# Substitutions in a minibinder against a Bacillaceae nucleotidyltransferase domain-containing protein

The target was a nucleotidyltransferase domain-containing protein from Bacillaceae.

Target sequence: MAEVHHREAILSKISNILRENLGDKQVTVYLFGSWAKGNIHTSSDIDIAIDHKNLPNGFLYRIRAAFEESTIPYQIDAIDLPNVDENFRNKVFREGIQWDVCKSESPLRTKH

Starting minibinder: QISKYFLRQMKKEERYYKGGREAFLDLLLLELYKEAKKLGVKKEEFEKLEKELTEIIDKNFKGLSYEEAKKKFREVFRKALRLLEKAKKNQ

In silico complex, binder last:
């Protein structure tokens, strides 16, 4: 119970940063790695991948800088998904959780 | 200076990116942003330089394989850093 609230609080902070930097863009964000699998330890990095069609190369530096300037106590590994090879992209699609950070409200407010 | 974060990310991502230019642009821009902060360049001022910094990086990696870019990124960083330092002096 406390672990679920902690995970949601951290992901909400990440979502806010992503929305502030990408909010008017058509993007898809995936959570993958240990945080997607639910195996979260205090040393676990948070792995996210950003899929898009028309963001310029280099857009991630602003997002990475915003994460570094934040109060989030985890290292966040953000990946520009269109620029990775197909094998890694397929791994993200297979193992990741699609996360609509730019359009979603709190997960606890979803309709039943 | 090239950070530990840069070197760690470069190693982690080197097998997964299609080309070296795509992998290094974001990492170098982040390093330059960090240096800009040390020089007292504000975020808004750095954002005005992004196009020129991107052009320098892109020009210097044009036609390079990932392995060639891996050998050259410190040199490219220093070239871009000089542009940043000149812009600060002109303020």
């Amino acid at each position: 119970m406390a672990e679920v609230h902690h995970r949601e609080a951290i992901l909400s902070k990440i979502s806010n940063i992503l929305r502030e930097n990408l909010g008017d863009k058509q993007v898809t964000v995936y959570l993958f790695g240990s945080w997607a699998k639910g195996n979260i330890h205090t040393s676990s990095d948070i792995d996210i991948a950003i899929d898009h069609k028309n963001l310029p190369n280099g857009f991630l530096y602003r997002i990475r800088a915003a994460f570094e300037e934040s109060t989030i106590p985890y290292q966040i590994d953000a990946i520009d998904l269109p620029n990775v090879d197909e094998n890694f992209r397929n791994k993200v699609f297979r193992e990741g959780i699609q996360w609509d950070v730019c359009k979603s409200e709190s997960p606890l407010r979803t309709k039943h | 200076q090239i950070s530990k974060y840069f070197l760690r990310q470069m190693k982690k991502e080197e097998r997964y990116y299609k080309g070296g230019r795509e992998a290094f642009l974001d990492l170098l821009l982040l390093e330059l942003y960090k240096e800009a902060k040390k020089l007292g360049v504000k975020k808004e001022e750095f954002e005005k330089l992004e196009k020129e910094l991107t052009e320098i990086i892109d020009k210097n990696f044009k036609g390079l394989s990932y392995e060639e870019a891996k050998k050259k990124f410190r040199e490219v960083f220093r070239k871009a850093l000089r542009l940043l330092e000149k812009a600060k002096k002109n303020q």

All structures and binding outcomes described here were computed, and none is an experimental finding.

## L30A

Predicted binding of the L30A variant showed a large loss relative to the parent, the starting design. L30, on binder helix 2, had rested against A65 in a target helix, whereas alanine touched target Y61 instead. Since A65 offers only a methyl group, the binder probably had to supply the nonpolar bulk at this spot.

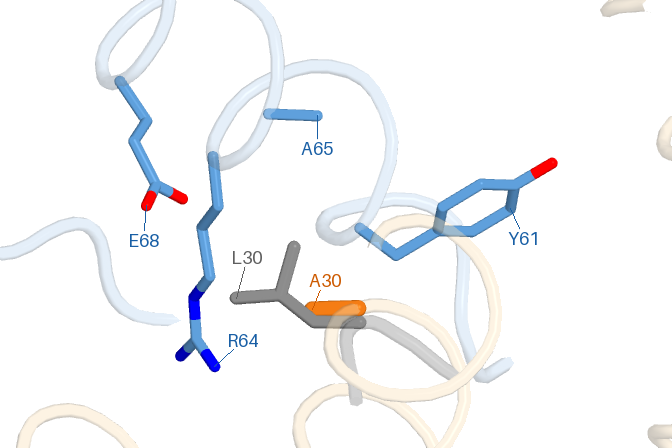
Close-up of L30A with target Y61, R64, A65 and E68, showing the old side chain in gray, the new one in orange and target residues in blue. Each close-up shows one of several predicted models, with close polar atoms joined by dashes; some don't hold up in repeat predictions, and the text doesn't count them.

## R8K

Against the target, the R8K variant was predicted to perform on par with the parent. R8, on binder helix 1, had formed a hydrogen bond to target loop residue Q75, which lysine only grazed. That bond appeared to contribute little, at least while the positive charge remained. R8 was kept.

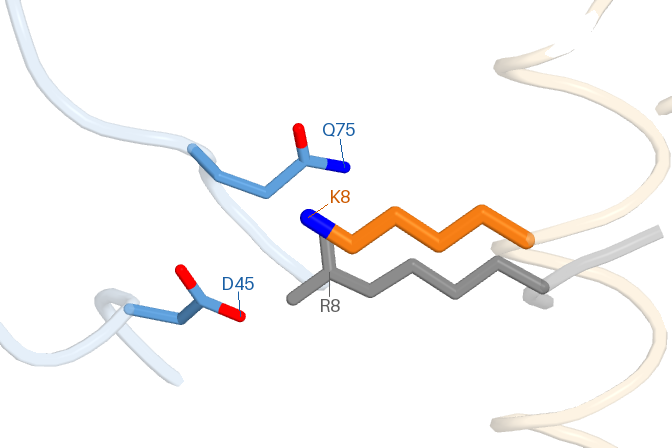
R8K beside target D45 and Q75.

## E50W

Put simply, E50W made the binder stick less tightly in the model. E50, on binder helix 3, had lain against target Y61, hydrogen-bonded to it and formed a salt bridge with target R62. Tryptophan spread across target P56, G58 and Y61 but made neither polar interaction. The broader contact apparently could not replace the carboxylate.

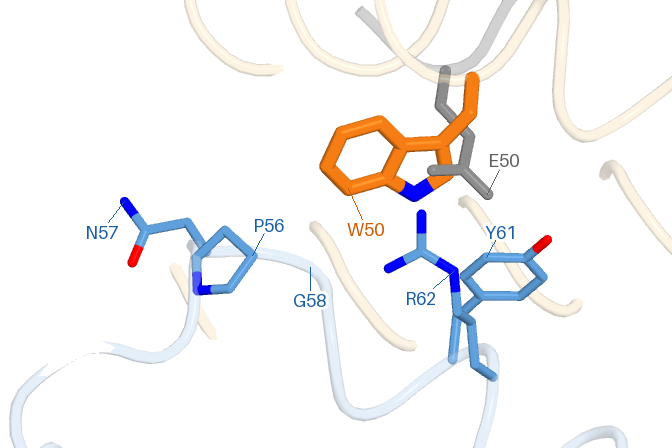
E50W with target P56, N57, G58, Y61 and R62.

## K34R

K34R seemed to help predicted binding, and the variant became the parent. Lysine and arginine at this helix 2 position both formed a salt bridge with target E68, so the contacts alone did not explain the gain. The flat guanidinium group may have offered better hydrogen-bond geometry to the carboxylate.

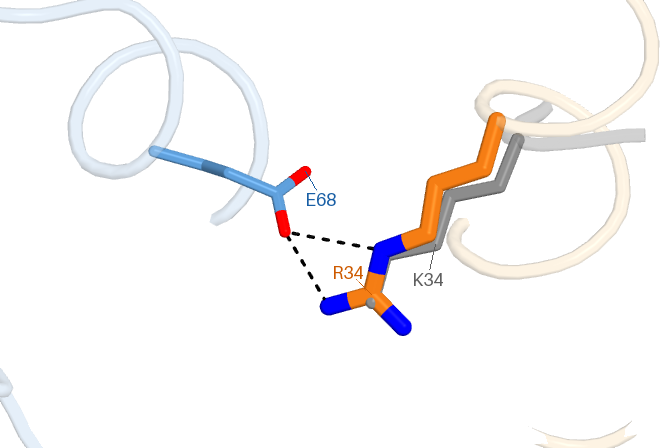
K34R next to target E68.

## D26N

Computed binding after D26N was better than that of the parent. Both side chains, on binder helix 2, sat against target G58 and L60 and hydrogen-bonded to the backbone of L60 and Y61. A neutral amide plausibly kept these bonds at a lower cost than a partly buried charge.

Elsewhere, binder Y17 gained contact with target I79, and binder K18 bonded to the backbone of target P82 while approaching the like-charged target R89. Binder R8 lost its bond to target Q75. The parent now carried K34R+D26N.

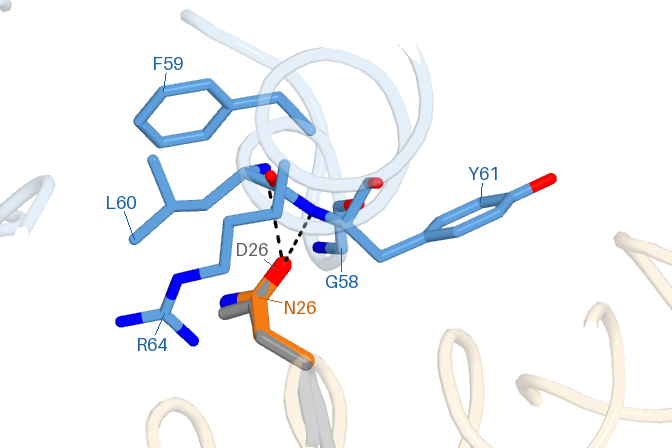
D26N among target G58, F59, L60, Y61 and R64.

## G19S

When the G19S variant was examined for binding, the prediction was parity with the parent. G19, in the loop between binder helices 1 and 2, had hardly reached target N83. With serine, the backbone at this position formed a hydrogen bond to N83. Such a bond may do little more than replace one to water, and G19 was retained.

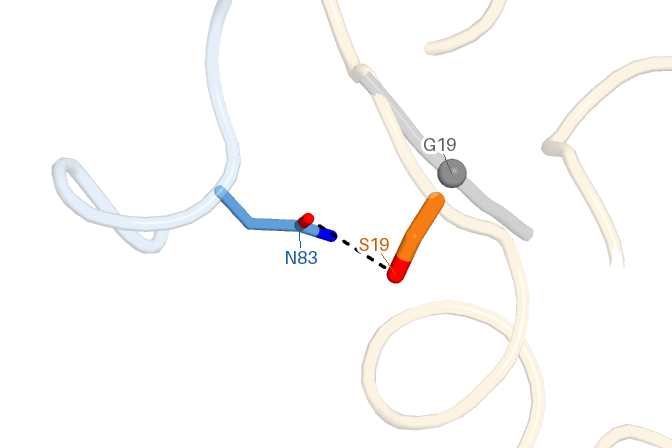
G19S alongside target N83.

## F46Y

The F46Y variant performed worse than the parent in the prediction. Both rings, projecting from binder helix 3, met target Y61, and the added hydroxyl found no hydrogen-bond partner on the target. It may have been poorly accommodated in a nonpolar setting. Farther away, binder Y17 lost target I79, and binder K18 lost its bonds to the backbone of target P82 and N83.

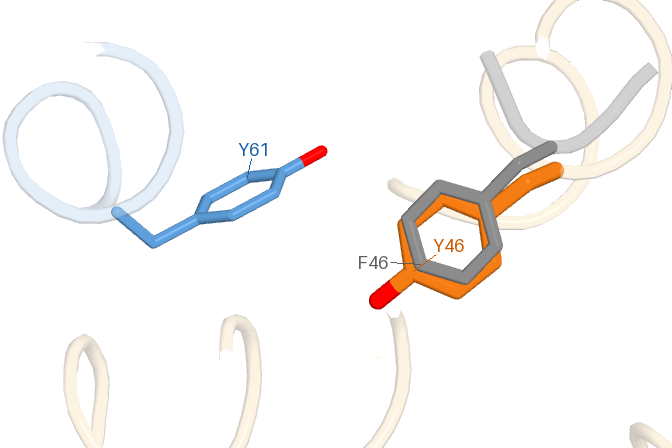
F46Y against target Y61.

## L25A

L25A was predicted to loosen the binder's hold on the target. L25, on helix 2, had covered target loop residues N57 and G58, while alanine reached only N57. Binder L29 picked up contact with G58, but binder N26 lost its bond to the backbone of target Y61. The shape of leucine probably helped seat the helix on this loop.

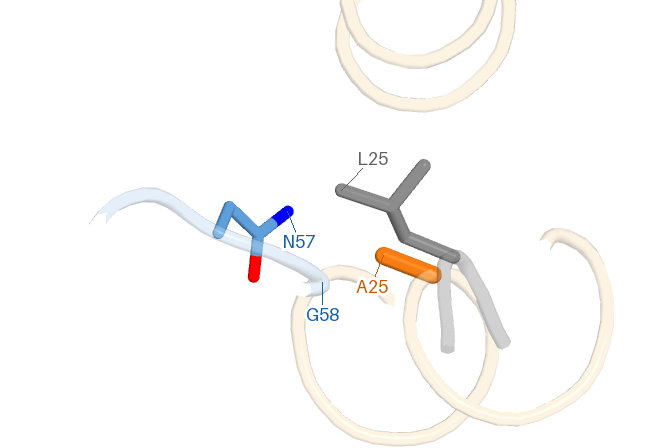
L25A facing target N57 and G58.

## L30N

L30N appeared to hurt modelled binding. Asparagine gave up the contact with target A65 and instead touched target Y61 and R64, with a hydrogen bond to the Y61 backbone. Binder Y33 also lost contact with Y61. As with alanine, the new contacts did not seem to make up for a nonpolar side chain fitted against A65.

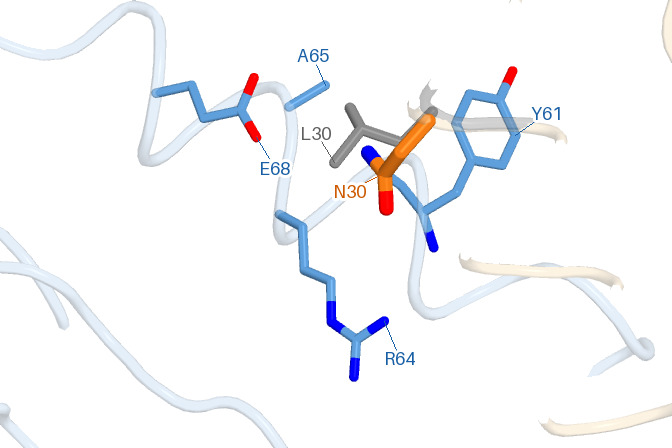
L30N with target Y61, R64, A65 and E68.

## R34H

After R34H, predicted binding was level with that of the parent. Histidine replaced the salt bridge to target E68 with a hydrogen bond, and binder L30 came into contact with E68 as well. Since lysine had been charged yet fared worse than arginine, a well-placed donor may have mattered more here than charge. R34 stayed.

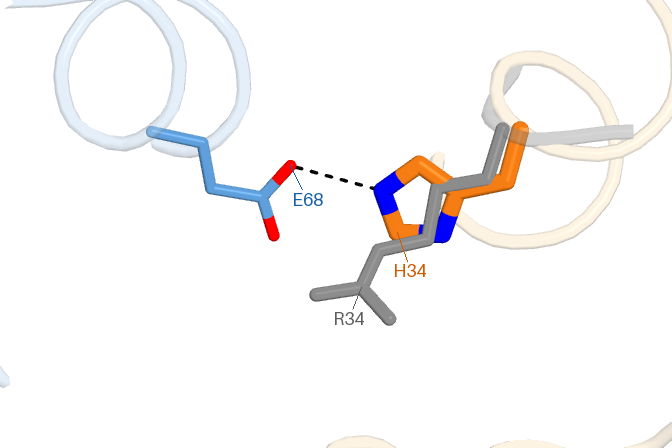
R34H beside target E68.

## E50M

For the E50M variant, the computed result was a loss of binding relative to the parent. Methionine still lay against target Y61 but could provide neither the hydrogen bond to it nor the salt bridge to target R62. Binder E47 took up a bond to Y61, as it had with E50W, without rescuing the variant. Both results suggested that position 50 was valued for its polar chemistry.

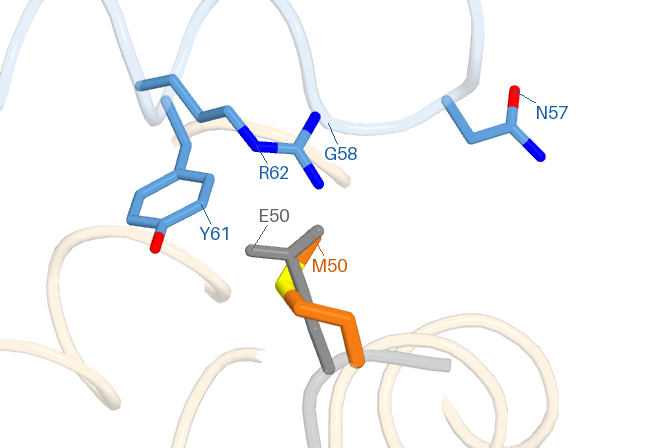
E50M near target N57, G58, Y61 and R62.

## L25I

Against the target, L25I was predicted to do worse than the parent. Isoleucine touched target N57 and G58 just as leucine had, so the local contacts did not account for the drop. Branching next to the backbone may have altered the fit or suited the helix less well. Binder Y17 and K18 also lost their respective contacts with target I79 and P82.

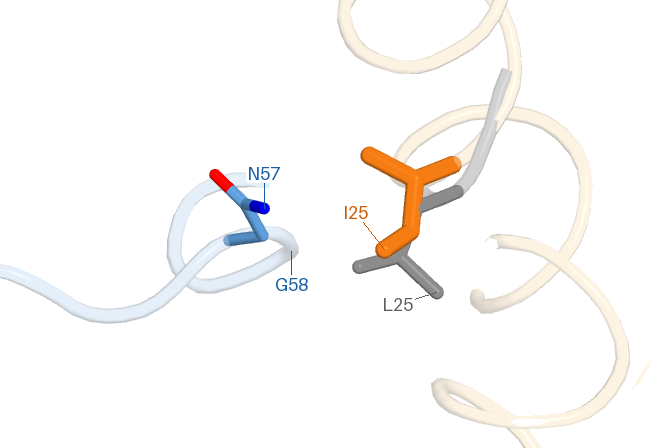
L25I over target N57 and G58.

## E47G

In the model, E47G made the binder stick less tightly. E47, on helix 3, had lain along target R62 and formed a salt bridge with it, whereas glycine made no lasting contact with the target. The remaining bridge from binder E50 apparently did not suffice. Glycine also tends to destabilize helices, and this variant could not separate the two effects.

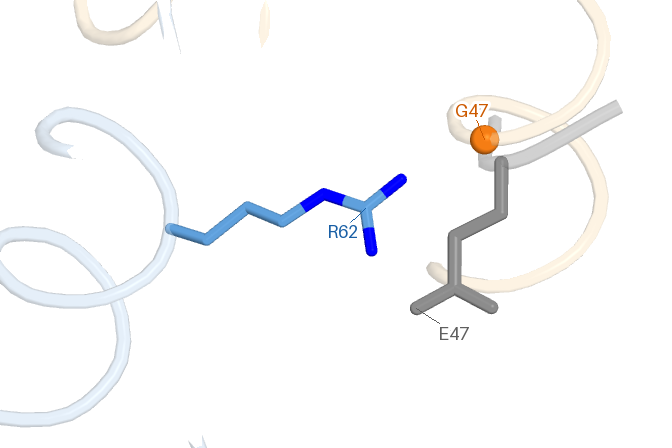
E47G opposite target R62.

## N26Q

N26Q seemed to weaken predicted binding. Glutamine stayed against target G58 and L60 but lost the hydrogen bonds to the backbone of L60 and Y61. Aspartate and asparagine, which share a shorter reach, had both made them. The extra methylene probably carried the amide out of position, suggesting that length mattered here as well as charge.

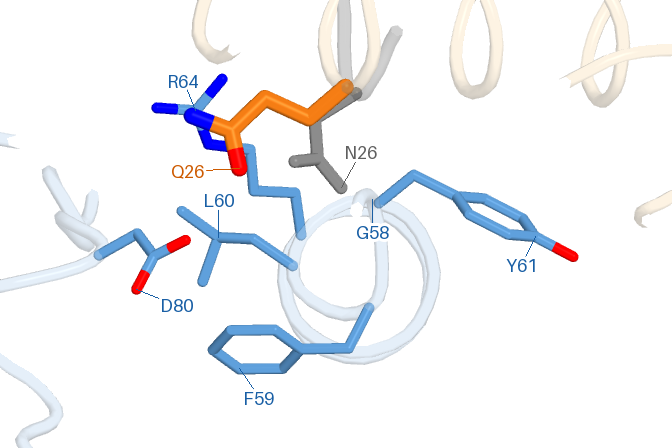
N26Q among target G58, F59, L60, Y61, R64 and D80.

## L30K

Modelled binding after L30K was poorer than that of the parent. Lysine extended along target R64 and E68 and formed a salt bridge with E68, but left target A65. Binder R34 already served that glutamate, so another positive charge may have added little. Like alanine and asparagine, lysine pointed to the leucine contact with A65 as the useful one.

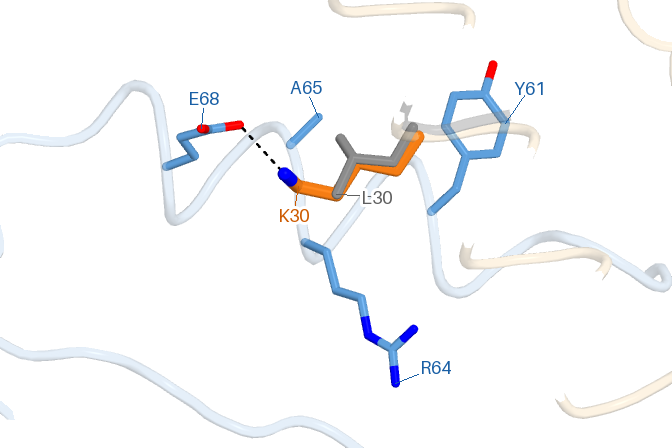
L30K with target Y61, R64, A65 and E68.

## F46L

Binding of the F46L variant was predicted to fall below that of the parent. Leucine only brushed target Y61, which the phenyl ring had met directly. Hydrophobicity alone therefore seemed insufficient without the reach and flat face of the ring. On helix 1, binder Q9 gained a hydrogen bond to target D77, but binder E13 moved close to that same negative charge.

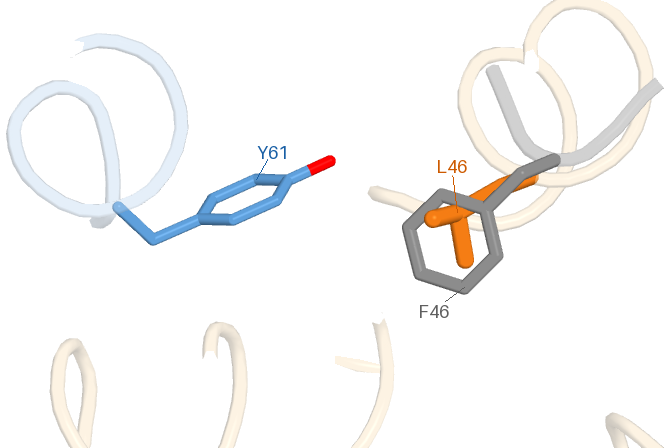
F46L next to target Y61.

## L29F

The L29F variant performed far worse than the parent in the prediction. L29, on helix 2, had leaned on target Y61, and phenylalanine touched both Y61 and target G58. However, binder Y33 lost its hydrogen bond to target E69, and binder K18 lost contact with target D85. The larger ring may have crowded the site and shifted the binder.

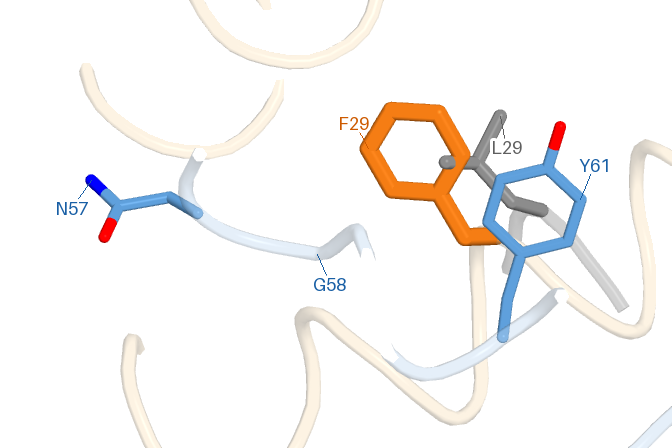
L29F with target N57, G58 and Y61.

## Y33I

Y33I was predicted to make the binder hold the target much less tightly. Y33, on helix 2, had spanned target Y61, A65 and E69, with a hydrogen bond to E69. Isoleucine kept only a glancing contact with Y61. No other contacts changed, which pointed to the ring and its hydroxyl together, though their separate shares remained unknown.

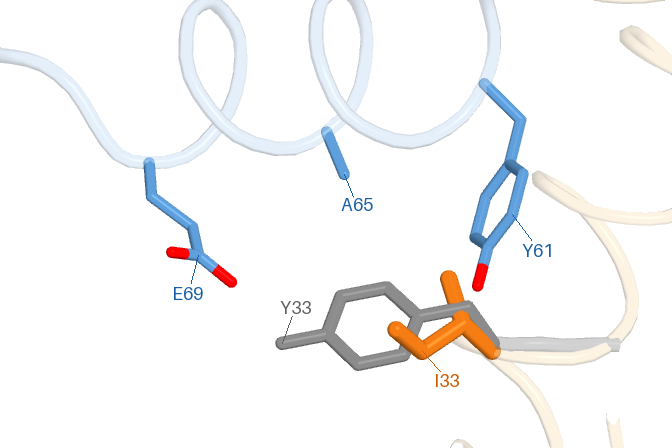
Y33I facing target Y61, A65 and E69.

## F46A

F46A appeared to hurt computed binding severely. Alanine had no persistent contact with the target, leaving Y61 without its partner at this position. The penalty exceeded those for tyrosine and leucine, consistent with a need for a large, nonpolar ring. Binder Y17 and K18 again lost contacts around target I79, P82 and N83, but this recurred with many unrelated substitutions and said little about position 46 itself.

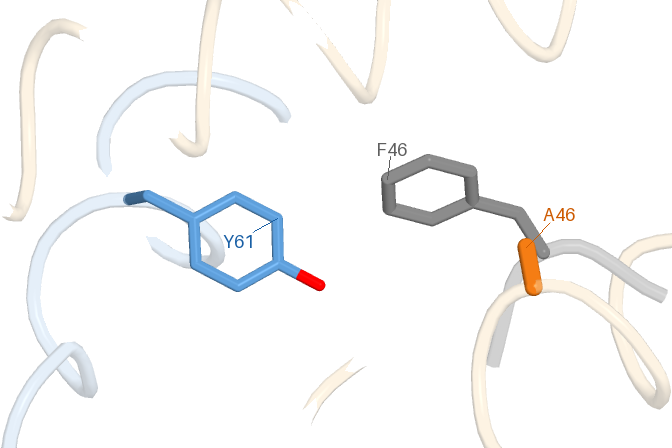
F46A across from target Y61.

## The resulting design

The best design carried K34R+D26N. It was predicted to bind better than the starting minibinder, and its interface was modelled with confidence.

Final sequence: QISKYFLRQMKKEERYYKGGREAFLNLLLLELYREAKKLGVKKEEFEKLEKELTEIIDKNFKGLSYEEAKKKFREVFRKALRLLEKAKKNQ

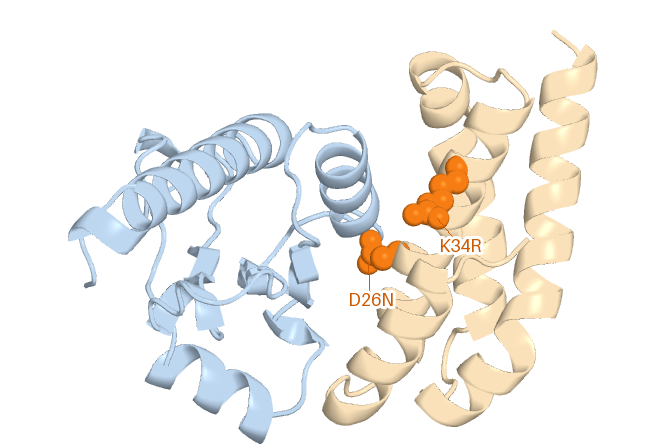
The whole final complex, with the target in pale blue, the binder in pale orange and the side chains of K34R+D26N as orange spheres.

## What the predictions favored for this target

The predictions favored a closely fitted surface around target Y61 and A65, supplied by binder L29, L30, Y33 and F46. Each of these positions had a substitution with a large penalty. Leucine was preferred at 29 and 30, tyrosine at 33, where it also reached target E69, and phenylalanine at 46. Leucine at 25 best suited target N57 and G58.

Polar positions needed matching chemistry. Binder position 26 favored a short, neutral amide that could bond to the backbone of target L60 and Y61. Glutamates at binder 47 and 50 suited target R62, while arginine or histidine at binder 34 suited target E68.

Binder positions 8 and 19 tolerated the conservative changes tried. Other contacts in the final model went untested, including binder K12 with target D45 and D77, binder E13 with target R64, binder K37 with target E69, and binder Y16, Y17 and K18 along the target stretch from I79 to F88.

The predictions argued against shrinking the side chains around target Y61 and A65, enlarging binder L29, lengthening binder N26 or removing the acids facing target R62. A new hydrogen bond or salt bridge did not pay when it displaced a well-fitted nonpolar contact.